The surface our binder covers is mostly helical, a patch of aromatic and aliphatic side chains with polar groups among them. It belongs to the 30S ribosomal protein S6 of Candidatus Nasuia deltocephalinicola. The binder, a 63-residue minibinder, meets it mainly with its second and third helices.

Here is the target: MFKIYDLIIIYKFRKKYNFFNFILFLKNIIIYNNCIILNIENWGVLPFYYKIKGFKKGLFLLLKLKIDFSFLKILINYLKSNIFILRYFLTKIKKINYFINFFCLKKIKKKNVVKK

And here is the starting binder: SEPERAIEENKRIIRENAETLTITPEQMQRFADQFRLARKQGDDKAAAEILRLYAEAERIAAN

The two are predicted to dock like this:
């Protein structure tokens, strides 16, 4: 059975790391598995209030997915094993997770990141 | 089995291309295609292993 999830991925920010290829691969494996990306948002680099694994900032990717549970388990295991990922959050909450936003949502609170 | 052969071939490809220090678009698509095939065949263990190997390829390419 397919259910809708919000997935937030915080990716390590370093020049040698290829965030773009990560996004392309992720889209490739999701779309071709009868799963649907309902929304994908690249929020770019956002600062943390305190360091996470030595990083002061990270790359935020937000996904709203319609996905079956067996694929979701495989996807989450991939995210857990990926050394480039600082944090991920998986929820059915339709709104942005306030705990993640608390770390990084300075730009959204200022309302100047994307001008809405 | 065919998914198991694909996994072993992917391991060999990773070793042979470690010197390039990058994942080419062709390599990326090959991993994605093999993942899709394993999922289509219902072999979720093979599918998970293919993603683990891709994560390893990503790690090697970043070094």
């Amino acid at each position: 059975m397919f259910k809708i999830y919000d997935l937030i991925i915080i990716y390590k920010f370093r020049k040698k790391y290829n965030f773009f290829n990560f996004i392309l691969f992720l889209k490739n494996i999701i779309i071709y598995n009868n799963c649907i990306i309902l929304n994908i948002e690249n929020w770019g680099v956002l600062p943390f209030y305190y360091k996470i694994k030595g990083f002061k900032k990270g790359l935020f990717l937000l996904l709203k997915l319609k996905i079956d549970f067996s694929f979701l388990k495989i996807l989450i295991n991939y995210l857990k094993s990926n050394i480039f990922i600082l944090r991920y959050f998986l929820t059915k909450i339709k709104k942005i997770n306030y705990f993640i936003n608390f770390f990084c949502l300075k730009k959204i609170k200022k309302k100047n990141v994307v001008k809405k | 089995s065919e998914p198991e052969r694909a996994i072993e071939e992917n391991k060999r490809i990773i070793r042979e291309n470690a010197e390039t220090l990058t994942i080419t678009p062709e390599q990326m698509q090959r991993f994605a295609d093999q993942f899709r095939l394993a999922r289509k065949q219902g072999d979720d263990k093979a599918a998970a292993e293919i993603l683990r190997l891709y994560a390893e390829a990503e790690r090697i390419a970043a070094n």

All the structures and binding effects that follow come from computation, not measurement. Each candidate makes substitutions in the working design, the best binder so far, and is compared with it. Substitutions carry forward only when a candidate becomes the working design.

We begin with Q29→D + F35→R, both in helix 2. The glutamine hydrogen-bonds to the target's N28, while the phenylalanine lies against target residues I29, N33, F71 and I74. The pair is predicted to be severely damaging. No reliable bound arrangement emerges. Burying arginine's charge among greasy side chains is a plausible cause, though the aspartate may contribute.

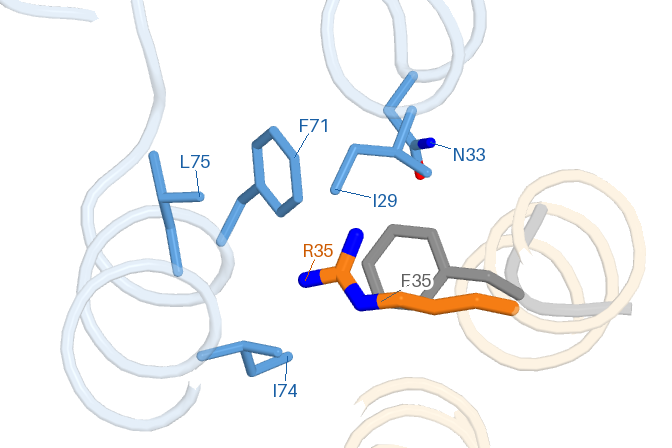
F35→R is overlaid on the earlier pose, with the old side chain gray, the new one orange, and target residues I29, N33, F71 and I74 blue. Throughout, dashed lines are the polar contacts of just the one model drawn; the text goes by what most predictions agree on, which may be fewer bonds.

D44→P changes the loop between helices 2 and 3, where the aspartate touches the target's I74. This candidate is predicted to bind far worse, and its placement becomes uncertain. Proline restricts the backbone and lacks an amide hydrogen, so it may distort the turn that positions the two helices.

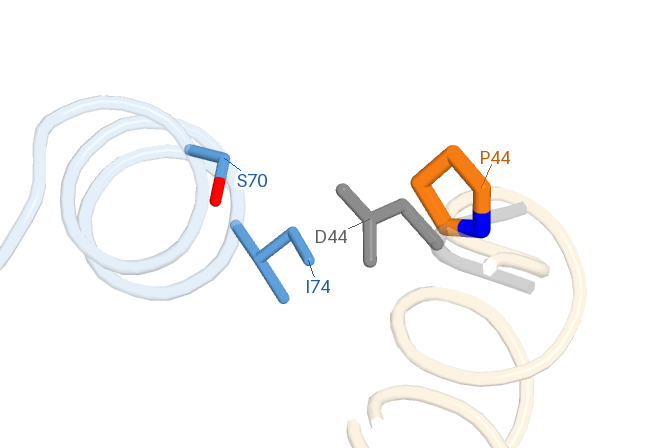
D44→P is shown beside the target's S70 and I74.

Now consider R39→K in helix 2. The arginine forms a salt bridge with the target's D68, hydrogen-bonds to its S70, and rests against its N33 and F71. The modelled interface deteriorates sharply, leaving no trustworthy pose. Lysine keeps the positive charge, so charge alone seems insufficient. Arginine's longer reach and flat guanidinium group probably let it serve several partners at once.

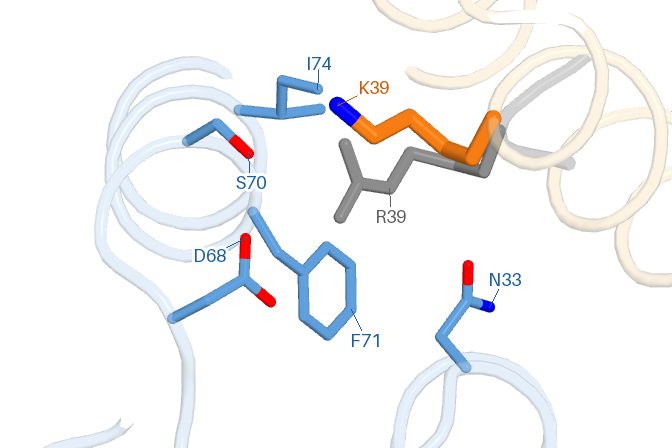
R39→K is laid onto the earlier pose near the target's N33, D68, S70 and F71.

F35→Y adds a hydroxyl to the ring that contacts the target's I29, N33, F71 and I74. In silico, it underperforms by a wide margin. The binder has no dependable placement, but we can infer that this largely nonpolar site has little room for an extra polar group.

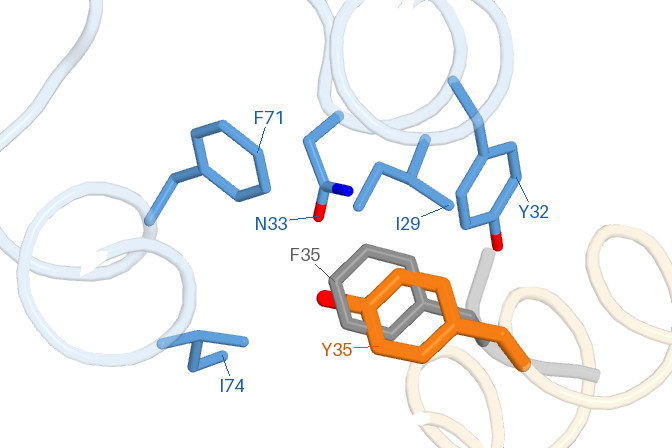
F35→Y appears among the target's I29, Y32, N33, F71 and I74.

In I23→Q + A48→V, a loop isoleucine that grazes the target's N21 changes along with a helix 3 alanine that brushes the target's I74. The combination is predicted to be strongly deleterious, with no convincing complex. Such faint contacts do not explain the result, and the binder's own packing may be disturbed.

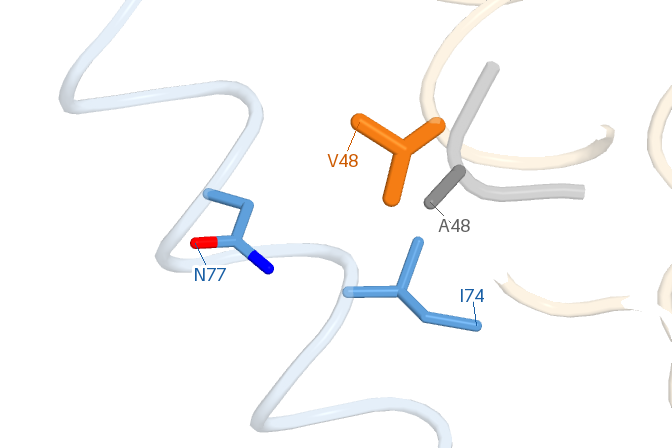
A48→V is drawn with the target's I74 and N77.

M28→R + L51→F involves both contact helices. The methionine lies across the target's N21, L24 and F25, and the leucine meets its F25, I29 and Y78. Binding is predicted to be much worse, and the pose is unresolved. Either a new charge or a bulkier, rigid ring could upset the fit around the target's F25.

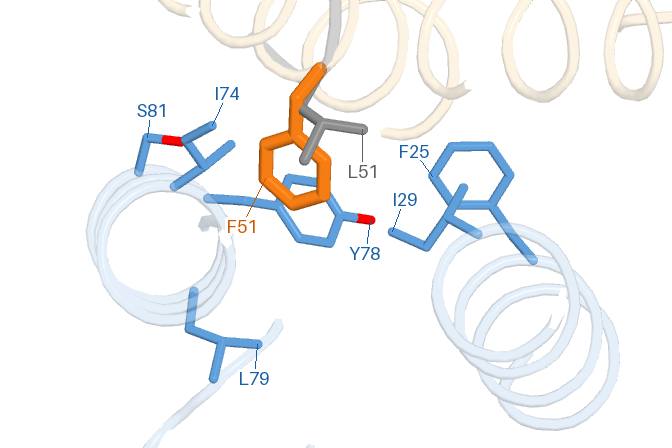
L51→F is superimposed on the earlier pose among the target's F25, I29, I74 and Y78.

Next comes Q29→N + Y54→N. The glutamine has its hydrogen bond to the target's N28, and the helix 3 tyrosine leans on the target's F25 and Y78. Here the modelled interface deteriorates greatly, and new contacts cannot be assigned. Asparagine offers no broad ring face to those aromatic neighbours, a likely cost, although shortening binder residue 29 could matter too.

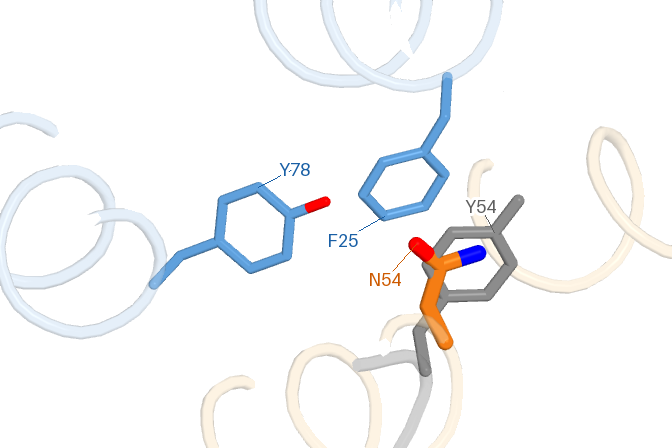
Y54→N is shown with the target's F25 and Y78.

R39→M + A55→L replaces the arginine that engages the target's D68 and S70, and a helix 3 alanine sitting against the target's Y78. These substitutions are predicted to be highly damaging. No clear binding mode remains. Methionine cannot make the salt bridge, and leucine may be too large for the alanine's place.

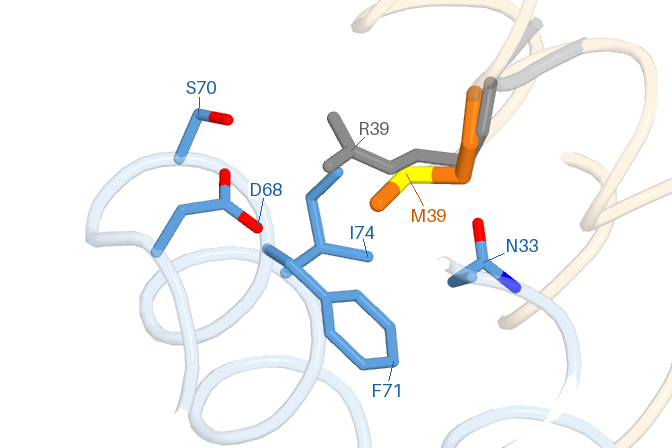
R39→M is placed on the earlier pose beside the target's N33, D68, S70 and F71.

A47→I + A62→D alters opposite ends of helix 3. The first alanine only skims the target's I74, while the second nestles against its Y17 and F84. The candidate underperforms heavily in silico and cannot be placed with confidence. Added bulk at one end, or a carboxylate beside aromatic rings at the other, could be responsible.

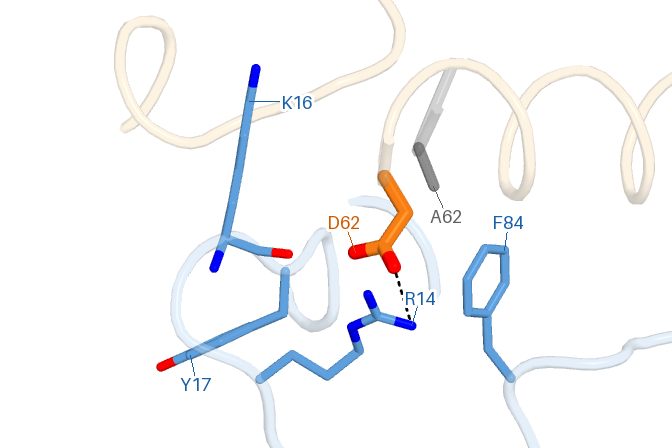
A62→D appears with the target's R14, K16, Y17 and F84.

With A32→N, we look at a helix 2 alanine in contact with the target's N28. The substitution is predicted to be very deleterious, and the model gives no settled pose. Asparagine is a poorer helix former, and its amide may lose water here without finding good hydrogen-bond partners.

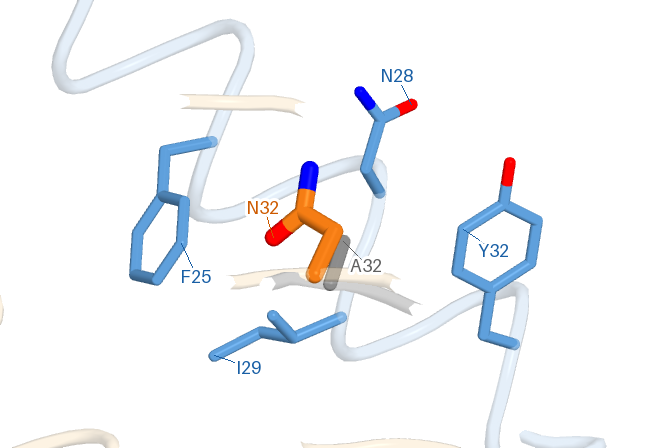
A32→N is drawn near the target's F25, N28, I29 and Y32.

T22→E + F35→L changes a loop threonine with no lasting target contact, and the phenylalanine against the target's I29, N33, F71 and I74. This candidate is predicted to bind better and becomes the working design. The leucine keeps contact with the target's I29 and F71, while the glutamate finds no steady partner. Nearby, binder Q29 gains packing and a hydrogen bond with target Y32, and binder A32 eases away from target N28. A smaller hydrophobic side chain may let helix 2 settle more comfortably, but we cannot divide the credit between the substitutions.

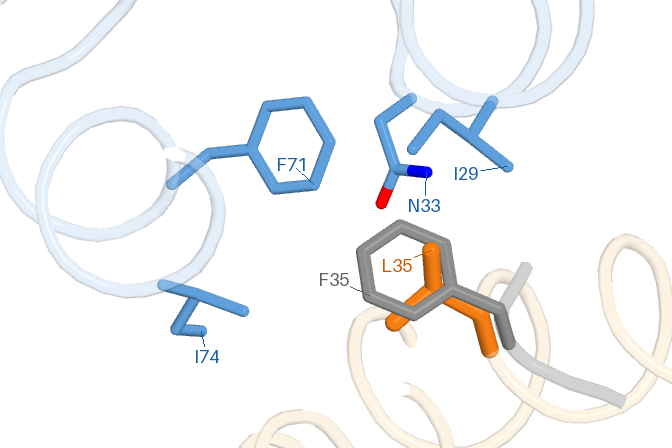
F35→L is shown among the target's I29, N33, F71 and I74.

On that background comes R39→V + E58→L. The arginine now hydrogen-bonds to the target's N33 and S70, pairs with its D68 and touches its F71. The helix 3 glutamate hydrogen-bonds to the target's Y78 and N82 and touches its F84. The modelled interface deteriorates severely, with no credible pose. Neither new side chain can hydrogen-bond, so polar anchors are probably lost at both ends of the site.

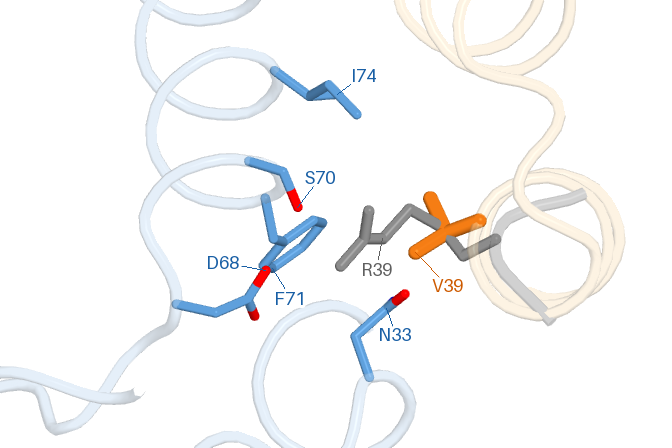
R39→V is overlaid on the earlier pose with the target's N33, D68, S70 and F71.

M28→Q + L35→F replaces the methionine on the target's N21, L24 and F25, and reverts the leucine on its I29 and F71. The result is predicted to bind far worse. The glutamine hydrogen-bonds to the backbone of target N21 and still meets F25, but loses L24. The phenylalanine regains target N33 and I74, binder A32 returns to target N28, and binder Q29 lets go of target Y32. That reversal fits a preference for leucine at position 35, though losing the methionine may also cost. Touching more residues need not mean fitting better.

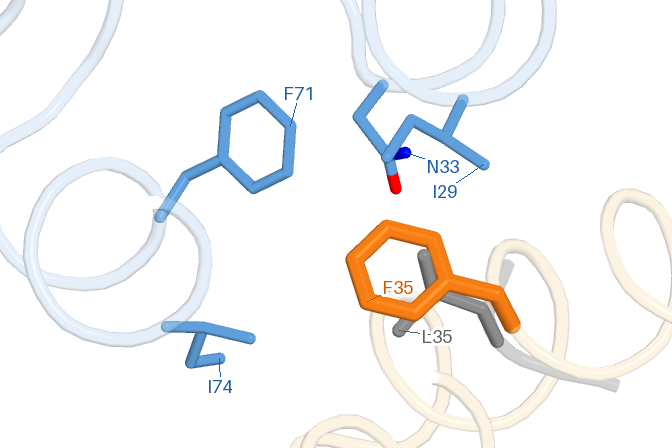
L35→F appears beside the target's I29, N33, F71 and I74.

M28→Q + A62→D changes that same methionine, together with the alanine against the target's Y17 and F84. It underperforms in silico. The glutamine again reaches the backbone of target N21 and gives up L24. The aspartate forms a salt bridge with target R14 and keeps F84, but leaves Y17. Binder R36 also loses target Y32, and binder E58 loses target F84. The new polar bonds apparently do not repay the lost packing.

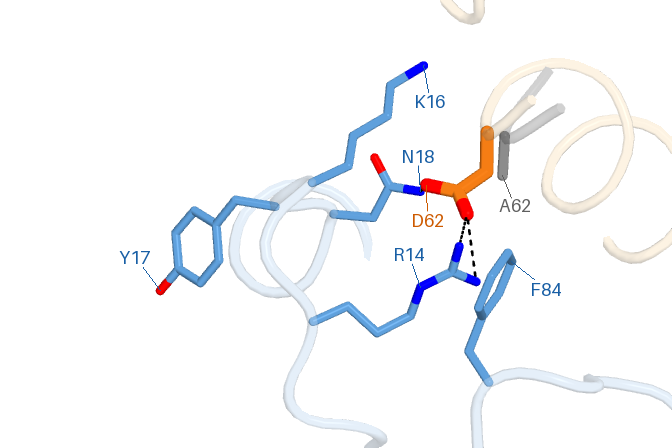
A62→D is drawn with the target's R14, Y17, N18 and F84.

A55→V enlarges the alanine facing the target's Y78. This is predicted to be strongly damaging, and the binder's position is left in doubt. Helix 3 probably passes too close to the target for a branched side chain, which would also fit the earlier candidate carrying leucine here.

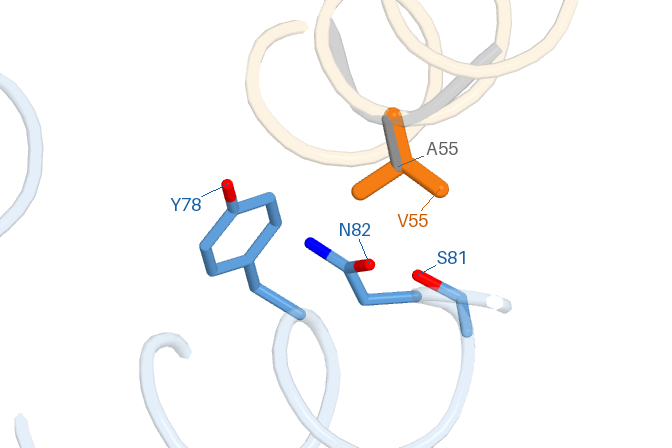
A55→V is laid onto the earlier pose near the target's Y78, S81 and N82.

L35→R + E58→N exchanges the leucine on the target's I29 and F71, and the glutamate that bonds to its Y78 and N82. Predicted binding is far worse, with no well-defined complex. Arginine would again bring charge into a nonpolar site, and asparagine may be too short to reach the glutamate's partners.

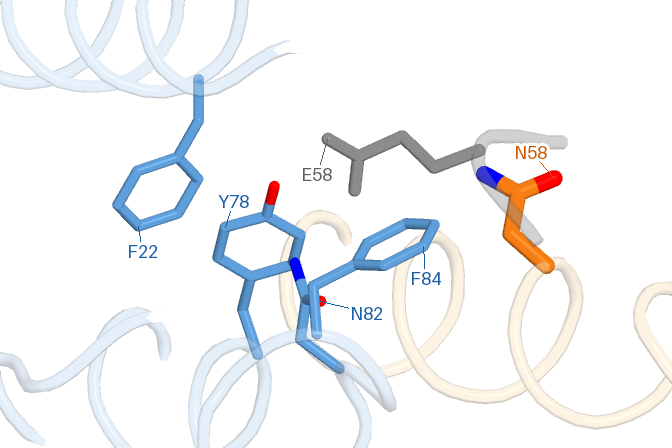
E58→N is superimposed on the earlier pose with the target's F22, Y78, N82 and F84.

I13→Y takes us to helix 1, where the isoleucine makes no persistent contact with the target. The substitution is predicted to be advantageous, and it joins the working design. The tyrosine makes no persistent contact either, and binder Q29 loses its hydrogen bond and packing with target Y32. The contacts do not explain this gain, though an effect on the binder's own fold is possible.

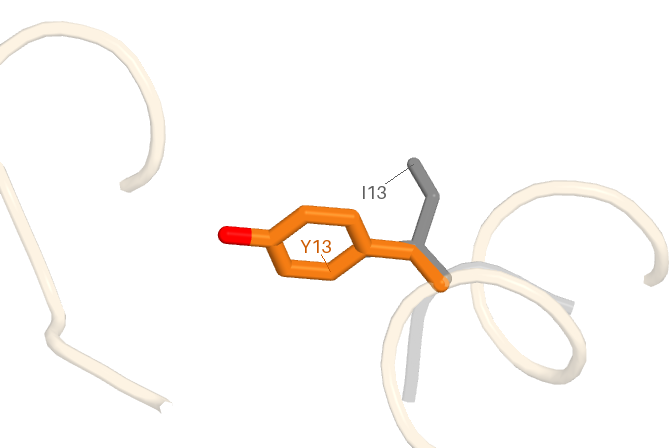
I13→Y is shown with no target residue close enough to draw.

Q27→L + A32→V changes two helix 2 residues. The glutamine has no regular target partner, and the alanine only lightly brushes the target's F25, N28 and I29. The modelled interface improves, and both substitutions are kept. The valine fits against the target's F25, N28 and Y32, while the leucine stays out of steady contact. Binder R39 gains packing with target N33, and binder Q29 loses its hydrogen bond to target N28. Valine plausibly fills a gap with nonpolar surface, which the similarly sized asparagine could not offer, but the leucine may help indirectly.

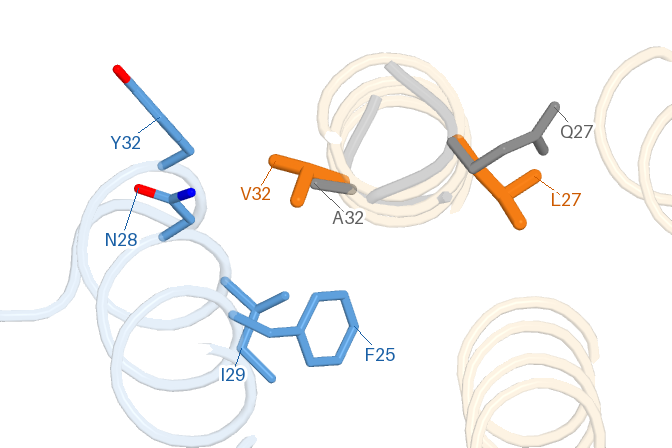
A32→V and Q27→L appear with the target's F25, N28, I29 and Y32.

This is the best design overall. It carries I13→Y + T22→E + Q27→L + A32→V + F35→L, has a confidently modelled interface, and is predicted to bind far better than the starting binder.

Its sequence is: SEPERAIEENKRYIRENAETLEITPELMQRFVDQLRLARKQGDDKAAAEILRLYAEAERIAAN

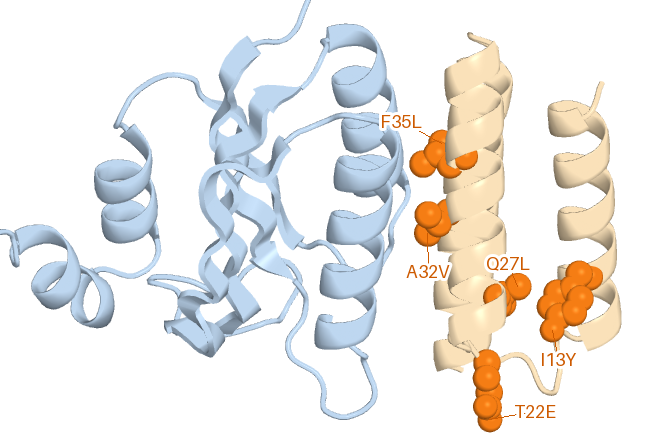
The whole final complex is shown with the target pale blue, the binder pale orange, and side chains that differ from the start as orange spheres.

So what does this target want from a binder? The predictions favor a closely fitted nonpolar centre. On binder helix 2, that means methionine at 28 against the target's L24 and F25, valine at 32 against its F25 and Y32, and leucine at 35 against its I29 and F71, remembering that the valine and leucine each arrive with a second substitution. On helix 3, binder L51 and Y54 supply aliphatic and aromatic cover for the target's F25 and Y78, while small alanines at 55 and 62 sit close against target rings.

Around that centre, the predictions favor long polar side chains: binder R39 for the target's D68 and S70, where even lysine falls short, and binder E58 for the target's Y78 and N82, although that glutamate is only changed in paired substitutions. They argue against charged or polar groups at binder positions 28, 32 and 35, extra bulk at 55, proline at 44, and trading nonpolar packing for new polar bonds. They also suggest looking beyond the interface, since binder position 13 affects predicted binding without any steady contact with the target.